How does a small protein grip a mostly helical surface where oily leucine and phenylalanine side chains lie among charged groups and exposed backbone? It has to cover the oily parts while giving the polar ones suitable partners. The target here is an archaeal transcription regulator PadR N-terminal domain-containing protein, and the binder is a 94-residue minibinder.

Target sequence: MRGLLSFLILFLLSKRELNGDELACELERRRGVKPNPGTIYPALKELLRRGHVVFTAKGKQKVYRLTPSGLKSLKTAVALFKKTFSDVFACE

Starting binder: NEIAKRLLRLMERYEKRMIEVVKEAIEERESGETDENPPDSYLAIEMNLEFYVEFFEGLYKMLKENGDEETRKEGERIYNEFLREAKKLLKRLQ

Predicted starting complex, target first:
């Protein structure tokens, strides 16, 4: 599983529901690199399998949203990142 | 040169800290301190550890491109040490 990609997906979905195309656009905007469909959909599939993300079918599109478990995982991941980079966040 | 030395210092600074943060998080999960742990803790810890692997891979690539032989060898040693520890921790999360 790709750690940064999974984190960004959870972060984006914490803001609002997104379909796959919208997720790809948001990831490109934030990373500056066009996402490969072969990377984003496997990451979504794994998050779905773990129960951190769910979707609702809207026509032929899937609209993804974060579950309470996914939000908790995001918050825990952020706390761990802050712990690792405490010298940066303790700051100036 | 100067860029490669800065990259090496970053690798040296964060190698052990990254492993320690992840290891401590795993130990908290294994201690059973909360009933909620397996799903939420697994993903959070995995995302952190995999990000750190990606982080070190990027640093090492840039160090290889910019460093002299001595700097590249030291960077390789740190990178391989980090990967060994990271692999052990990933297995504990599986």
């Amino acid at each position: 599983m790709r750690g940064l990609l999974s984190f960004l997906i959870l972060f984006l979905l914490s803001k609002r529901e997104l379909n796959g195309d919208e997720l790809a656009c948001e990831l490109e905007r934030r990373r500056g690199v066009k996402p490969n469909p072969g990377t984003i959909y496997p990451a979504l599939k794994e998050l779905l399998r773990r129960g951190h993300v769910v979707f609702t079918a809207k026509g032929k599109q899937k609209v993804y949203r974060l579950t309470p478990s996914g939000l908790k995982s995001l918050k825990t991941a952020v706390a761990l990142f802050k712990k690792t980079f405490s010298d940066v966040f303790a700051c100036e | 040169n100067e860029i490669a030395k800065r990259l090496l210092r970053l690798m040296e600074r964060y190698e052990k800290r990254m492993i320690e943060v992840v290891k401590e998080a795993i130990e908290e999960r294994e201690s059973g301190e909360t009933d909620e742990n397996p799903p939420d803790s697994y993903l959070a810890i995995e995302m952190n550890l995999e990000f750190y692997v990606e982080f070190f891979e990027g640093l090492y690539k840039m160090l290889k491109e910019n460093g002299d032989e001595e700097t590249r060898k030291e960077g390789e040693r740190i990178y391989n040490e980090f990967l060994r520890e990271a692999k052990k921790l990933l297995k504990r999360l599986q």

All structures and binding effects here are model predictions, and experiments might show something different. Each round makes its swaps on the best design so far.

## Round 1

Q: D40I, A44L, N48V and E54K: good idea or bad idea for binding?

A: Bad idea; predicted binding drops sharply, and no reliable pose emerges. Binder Asp40, in a loop, had hydrogen-bonded to target Ser69 and Ser73. In binder helix 2, Ala44 had rested against target Ser73, Thr76 and Ala77, while Asn48 and Glu54 bonded to target backbone. No single swap can be blamed.

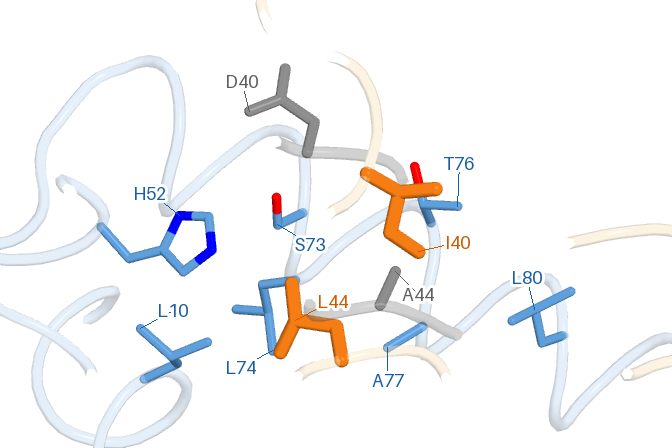
D40I and A44L near target Ser73, Thr76 and Ala77, with old side chains gray, new ones orange and target residues blue. In every panel, a dashed line is a polar contact in that particular model; the text follows the consensus of the predictions, so the two can differ.

## Round 2

Q: Does the Y14K, D40Y, Y42F, N48H variant outperform the best design so far?

A: No, it is predicted to bind far worse, with no dependable pose. Binder Tyr14, in helix 1, had touched target Phe85 and hydrogen-bonded to Asp87. Histidine may also crowd binder Asn48's place against target Leu80 and Phe81.

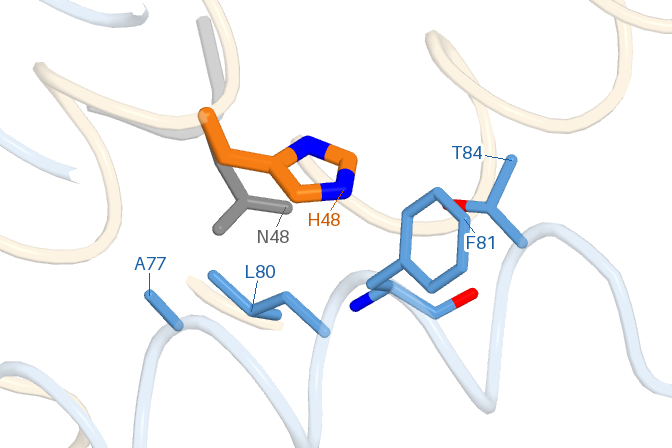
N48H with target Ala77, Leu80 and Phe81.

## Round 3

Q: Is M18S, A25M, D40H, E54I a gain, a loss or neutral for binding?

A: A predicted loss. Binder Ser18 gives up methionine's contact with target Thr84 and Phe85, probably being too short. Binder Met25 still meets target Leu80, but the pose shifts, and binder Arg13 and Tyr14 both let go of target Asp87.

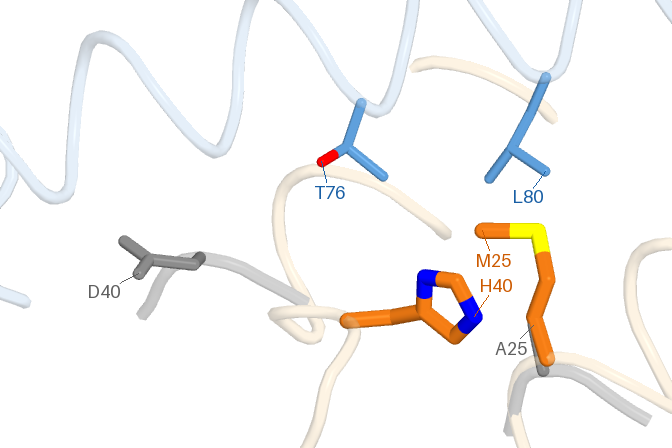
D40H and A25M with target Thr76 and Leu80, the old binder overlaid on the new pose.

## Round 4

Q: D40I with A44I: good idea or bad idea?

A: Bad idea; expected binding falls steeply, and the pose is uncertain. Branched isoleucine may not fit where binder Ala44 meets the target helix, though replacing Asp40 could also contribute.

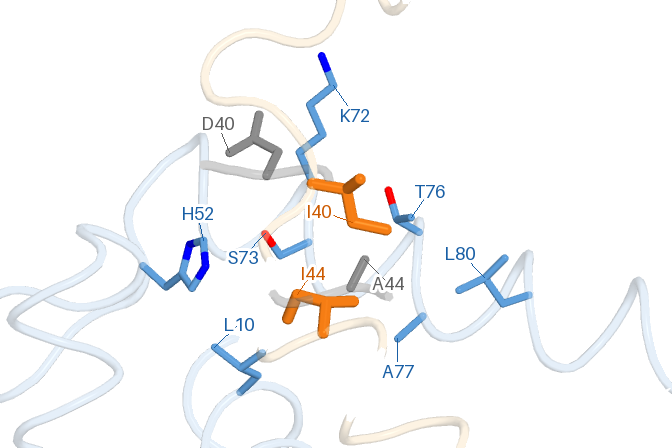
A44I and D40I with target Ser73, Thr76 and Ala77.

## Round 5

Q: Does Y14W, E36R, Y42N, E46D beat the best design so far?

A: No, modelled binding is much weaker, without a trustworthy pose. Tryptophan lacks binder Tyr14's hydroxyl, and shortening binder Glu46 may strain its salt bridge to target Arg50. The other two positions had little or no target contact.

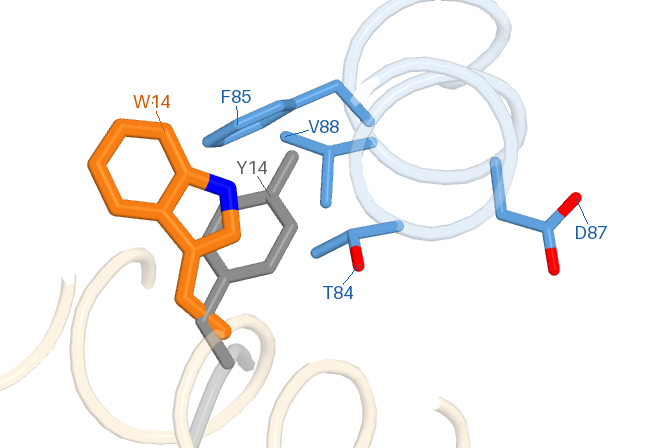
Y14W with target Phe85 and Asp87.

## Round 6

Q: Gain, loss or neutral: D40L with F51E?

A: A large predicted loss, with no convincing pose. Binder Phe51 had nestled against target Leu4, Phe81 and Phe85. Putting a charge in that oily patch is probably costly, although D40L comes with it.

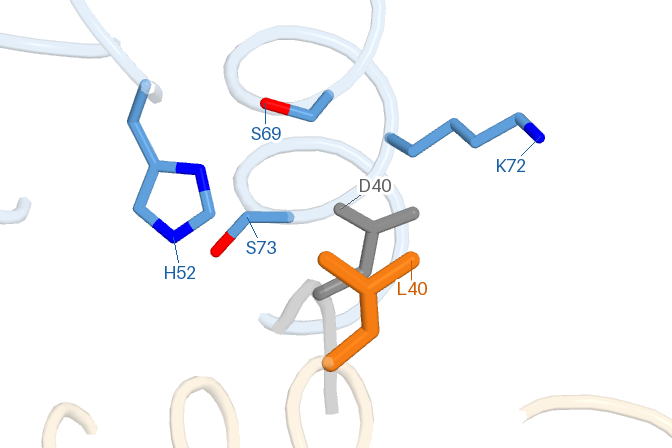
D40L with target Ser69 and Ser73.

## Round 7

Q: R13N and R17V: good idea or bad idea?

A: Bad idea; computed binding drops. Both helix 1 arginines had formed salt bridges with target Asp87. Binder Asn13 makes no lasting contact, and Val17 only leans on target Thr84, suggesting that reach and positive charge help here.

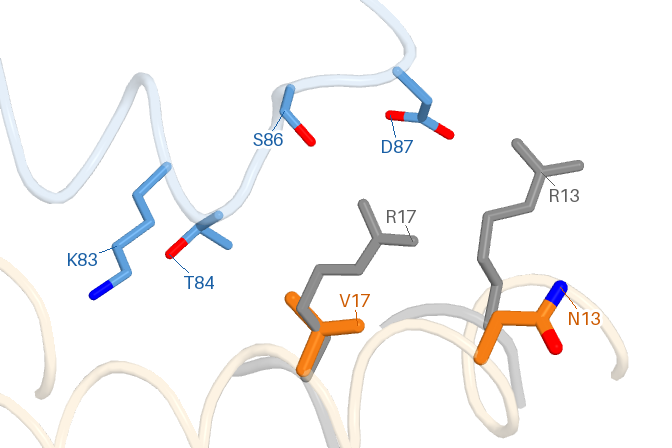
R17V and R13N with target Thr84, Ser86 and Asp87.

## Round 8

Q: Does R6K, L8A, A25S, P39V outperform the best design so far?

A: No, it is predicted to underperform. Binder Ser25 only grazes target Leu80, and binder Val21 loses that leucine, so a nonpolar covering may matter. The other swaps change little at the interface.

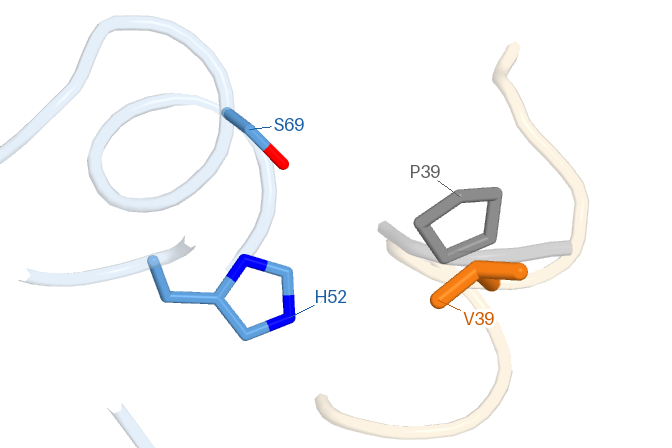
P39V with target His52 and Ser69.

## Round 9

Q: Label R17N with E54D as gain, loss or neutral.

A: Loss, by prediction. Binder Asn17 keeps the hydrogen bond to target Thr84's backbone but loses Ser86 and Asp87. Binder Asp54 drops the bond to target Gly3's backbone. Both replacements may be too short.

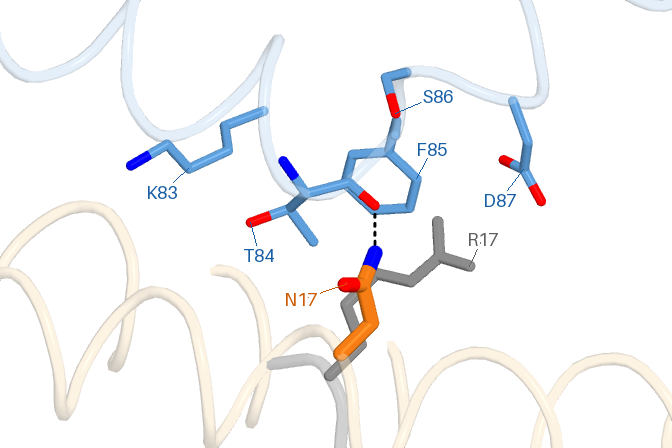
R17N with target Thr84, Ser86 and Asp87.

## Round 10

Q: L43Y and A44G: good idea or bad idea?

A: Good idea; predicted affinity rises greatly, and both swaps carry forward. Binder Tyr43 meets target Leu47, Arg50 and His52, as leucine did, while Gly44 only brushes the target. A broader ring beside a tiny residue may let helix 2 settle better: binder Ile45, Met47 and Val53 gain contacts with target Leu80, Ser73 and Met1, respectively. Binder Arg13's salt bridge and some Asn48 contacts lapse. Neither swap is tested alone.

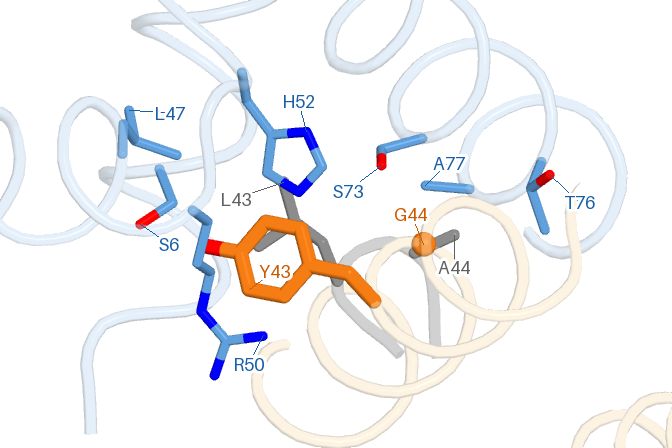
L43Y and A44G with target Leu47, Arg50, His52 and Ala77.

## Round 11

Q: Does A4G with S41A improve on the best design so far?

A: No, its expected binding is weaker. Binder position 4 has no steady target contact, and Ser41 only skimmed target Lys72 and Thr76. The contacts leave this unexplained, though glycine might loosen helix 1.

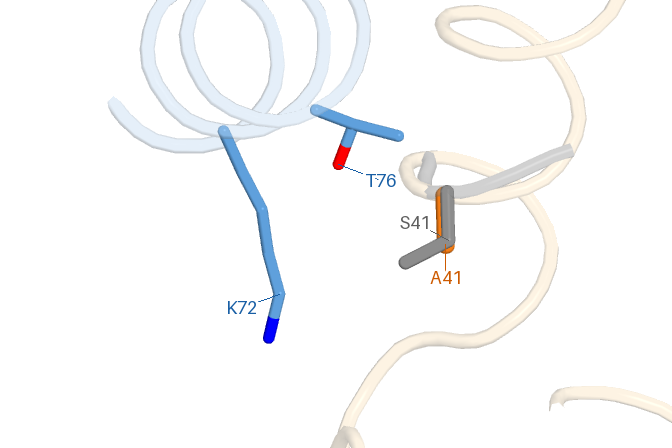
S41A with target Lys72 and Thr76.

## Round 12

Q: Gain, loss or neutral: D40R with M47S?

A: A large computed loss. Binder Ser47 abandons methionine's contacts with target Ser6, Phe7, Leu10 and Ser73, probably leaving a gap. Binder Arg40 and Arg29 end up near target Lys83 and Lys72, respectively, where like charges may repel.

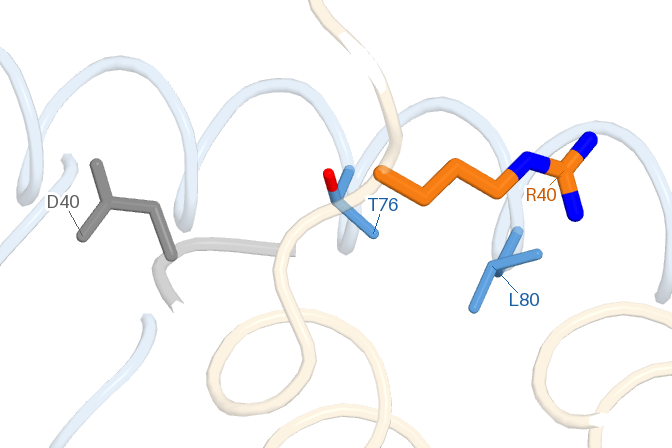
D40R with target Thr76 and Leu80, the old binder overlaid on the new pose.

## Round 13

Q: D35A, S41V, M47S and N48F: good idea or bad idea?

A: Bad idea; predicted binding plunges, and the model cannot place the binder reliably. Binder Asp35's salt bridge to target Lys72 is removed along with Met47's long side chain, and Phe48 may be too bulky beside target Leu80.

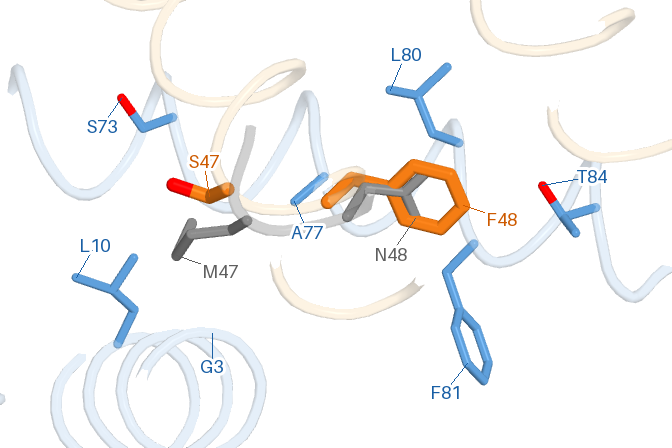
N48F and M47S with target Leu10, Leu80 and Phe81.

## Round 14

Q: Does D40I, S41E, Y43L, G44L outperform the best design so far?

A: No, it is predicted to fall far behind, with no settled pose. The binder loses its Tyr43 and Gly44 pairing, and a large residue at 44 again accompanies a poor result, consistent with crowding.

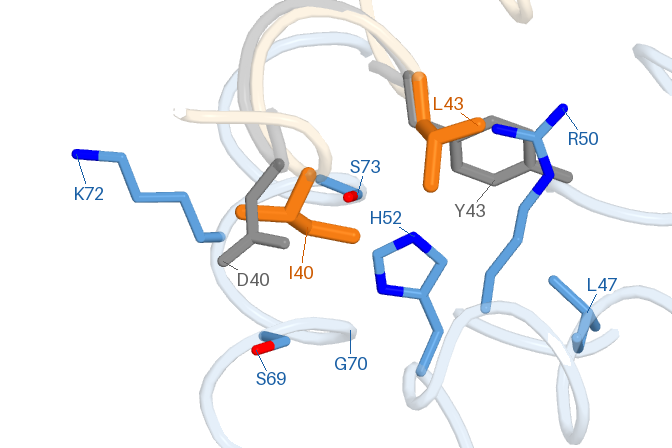
Y43L and D40I with target Leu47, Arg50, His52 and Ser69, the variant overlaid on the earlier pose.

## Round 15

Q: Label D40E with E54T as gain, loss or neutral.

A: A large modelled loss. Binder Glu40 keeps most of aspartate's contacts but not the hydrogen bond to target Ser69. Binder Thr54 bonds to target Met1's backbone instead of Gly3's, while binder Glu50 and Val53 lose Met1. These modest changes hardly explain so big a drop.

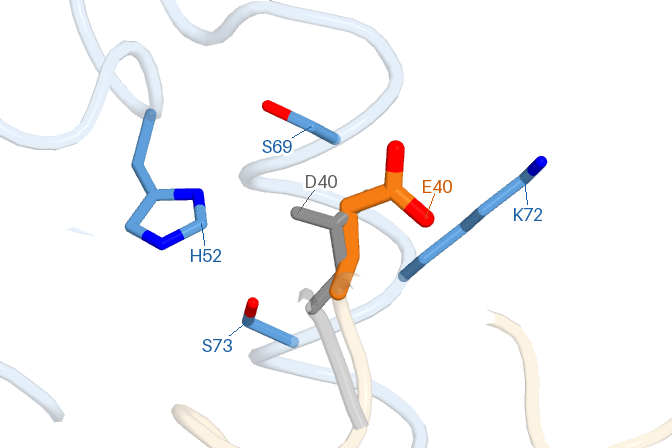
D40E with target His52, Ser69, Lys72 and Ser73.

## Round 16

Q: Y14W, R17F, S41N and E50D: good idea or bad idea?

A: Bad idea; expected binding weakens greatly, and the pose is in doubt. Binder Phe17 cannot replace arginine's salt bridge to target Asp87, and binder Asp50 may fall short of the target Gly3 backbone that glutamate reached.

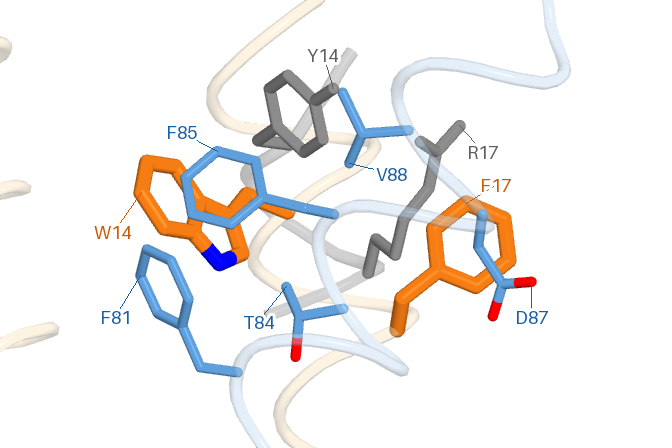
Y14W and R17F with target Thr84, Phe85 and Asp87.

## Round 17

Q: Does E36D, P38S, D40V, N48A beat the best design so far?

A: Yes, it is predicted to bind better, and all four swaps carry forward. Binder Ala48 fits against target Ala77, Leu80 and Phe81, where asparagine had retained only Leu80. Binder Val40 gives up aspartate's hydrogen bonds, but the loop finds others: Ser38, Pro39 and Ser41 bond to target Lys72, Thr76 and Ser73, respectively, the first two through backbone. Binder Asp36 just grazes target Lys72. Snugger packing and a reseated loop may share the credit.

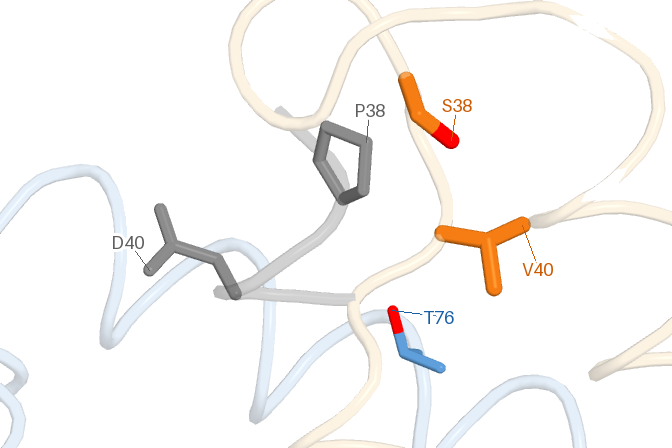
D40V and P38S with target Thr76, the old binder overlaid on the new pose.

## Round 18

Q: Gain, loss or neutral: R13M, R17K, E54K and L90M?

A: A predicted loss. Binder Arg13 and Arg17, both paired with target Asp87 again, lose those salt bridges, even though Lys17 stays positive. Binder Lys54 forfeits hydrogen bonds to target Gly3 and Leu4, whose backbone probably prefers an acceptor. Position 90 had only brushed the target.

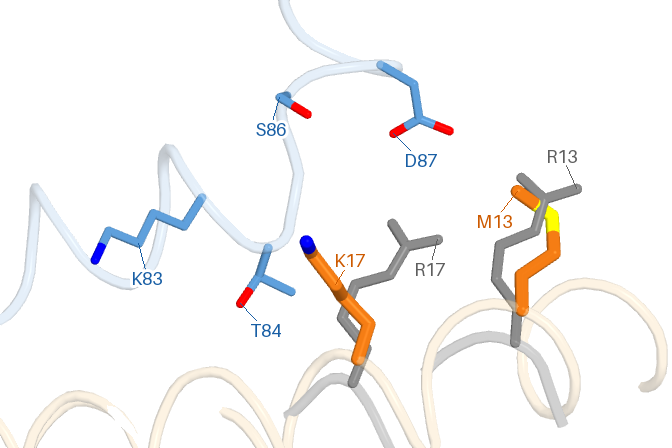
R17K and R13M with target Thr84 and Asp87.

## What the target wants

The best design overall comes from round 17 and carries E36D, P38S, D40V, L43Y, A44G and N48A. It is predicted to bind far better than the start, with a confidently modelled interface.

Final binder: NEIAKRLLRLMERYEKRMIEVVKEAIEERESGETDDNSPVSYYGIEMALEFYVEFFEGLYKMLKENGDEETRKEGERIYNEFLREAKKLLKRLQ

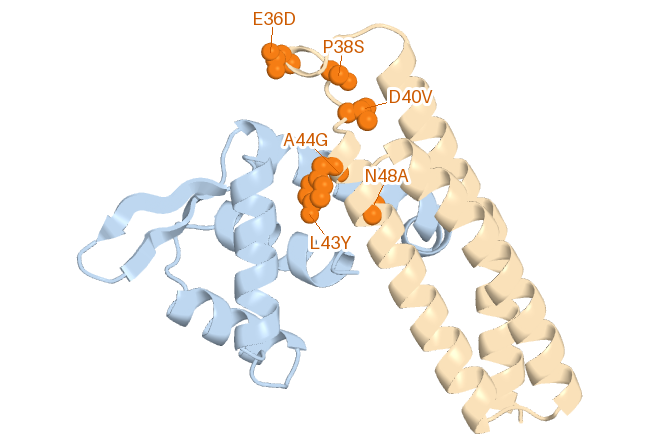
The final complex, with the target pale blue, the binder pale orange and side chains that differ from the start as orange spheres.

Since swaps came in groups, the preferences at single positions are inferences. The predictions favor a nonpolar center, with binder Met18, Val21, Ala25, Met47, Phe51 and Tyr52 covering target Phe7, Leu10, Leu80, Phe81 and Phe85. They favor binder Tyr43 against target Leu47, Arg50 and His52, with very small residues at 44 and 48.

Around that center, they favor binder Arg13, Tyr14 and Arg17 facing target Asp87, Glu46 facing target Arg50, and Glu50 and Glu54 reaching the backbone near target Gly3. The binder loop can do without Asp40 when it finds other hydrogen bonds along target Lys72, Ser73 and Thr76.

They disfavor bulk at binder positions 44 and 48, charge at 51, serine in place of either interface methionine, shortened arginines or glutamates, and positive charge beside the target's lysines.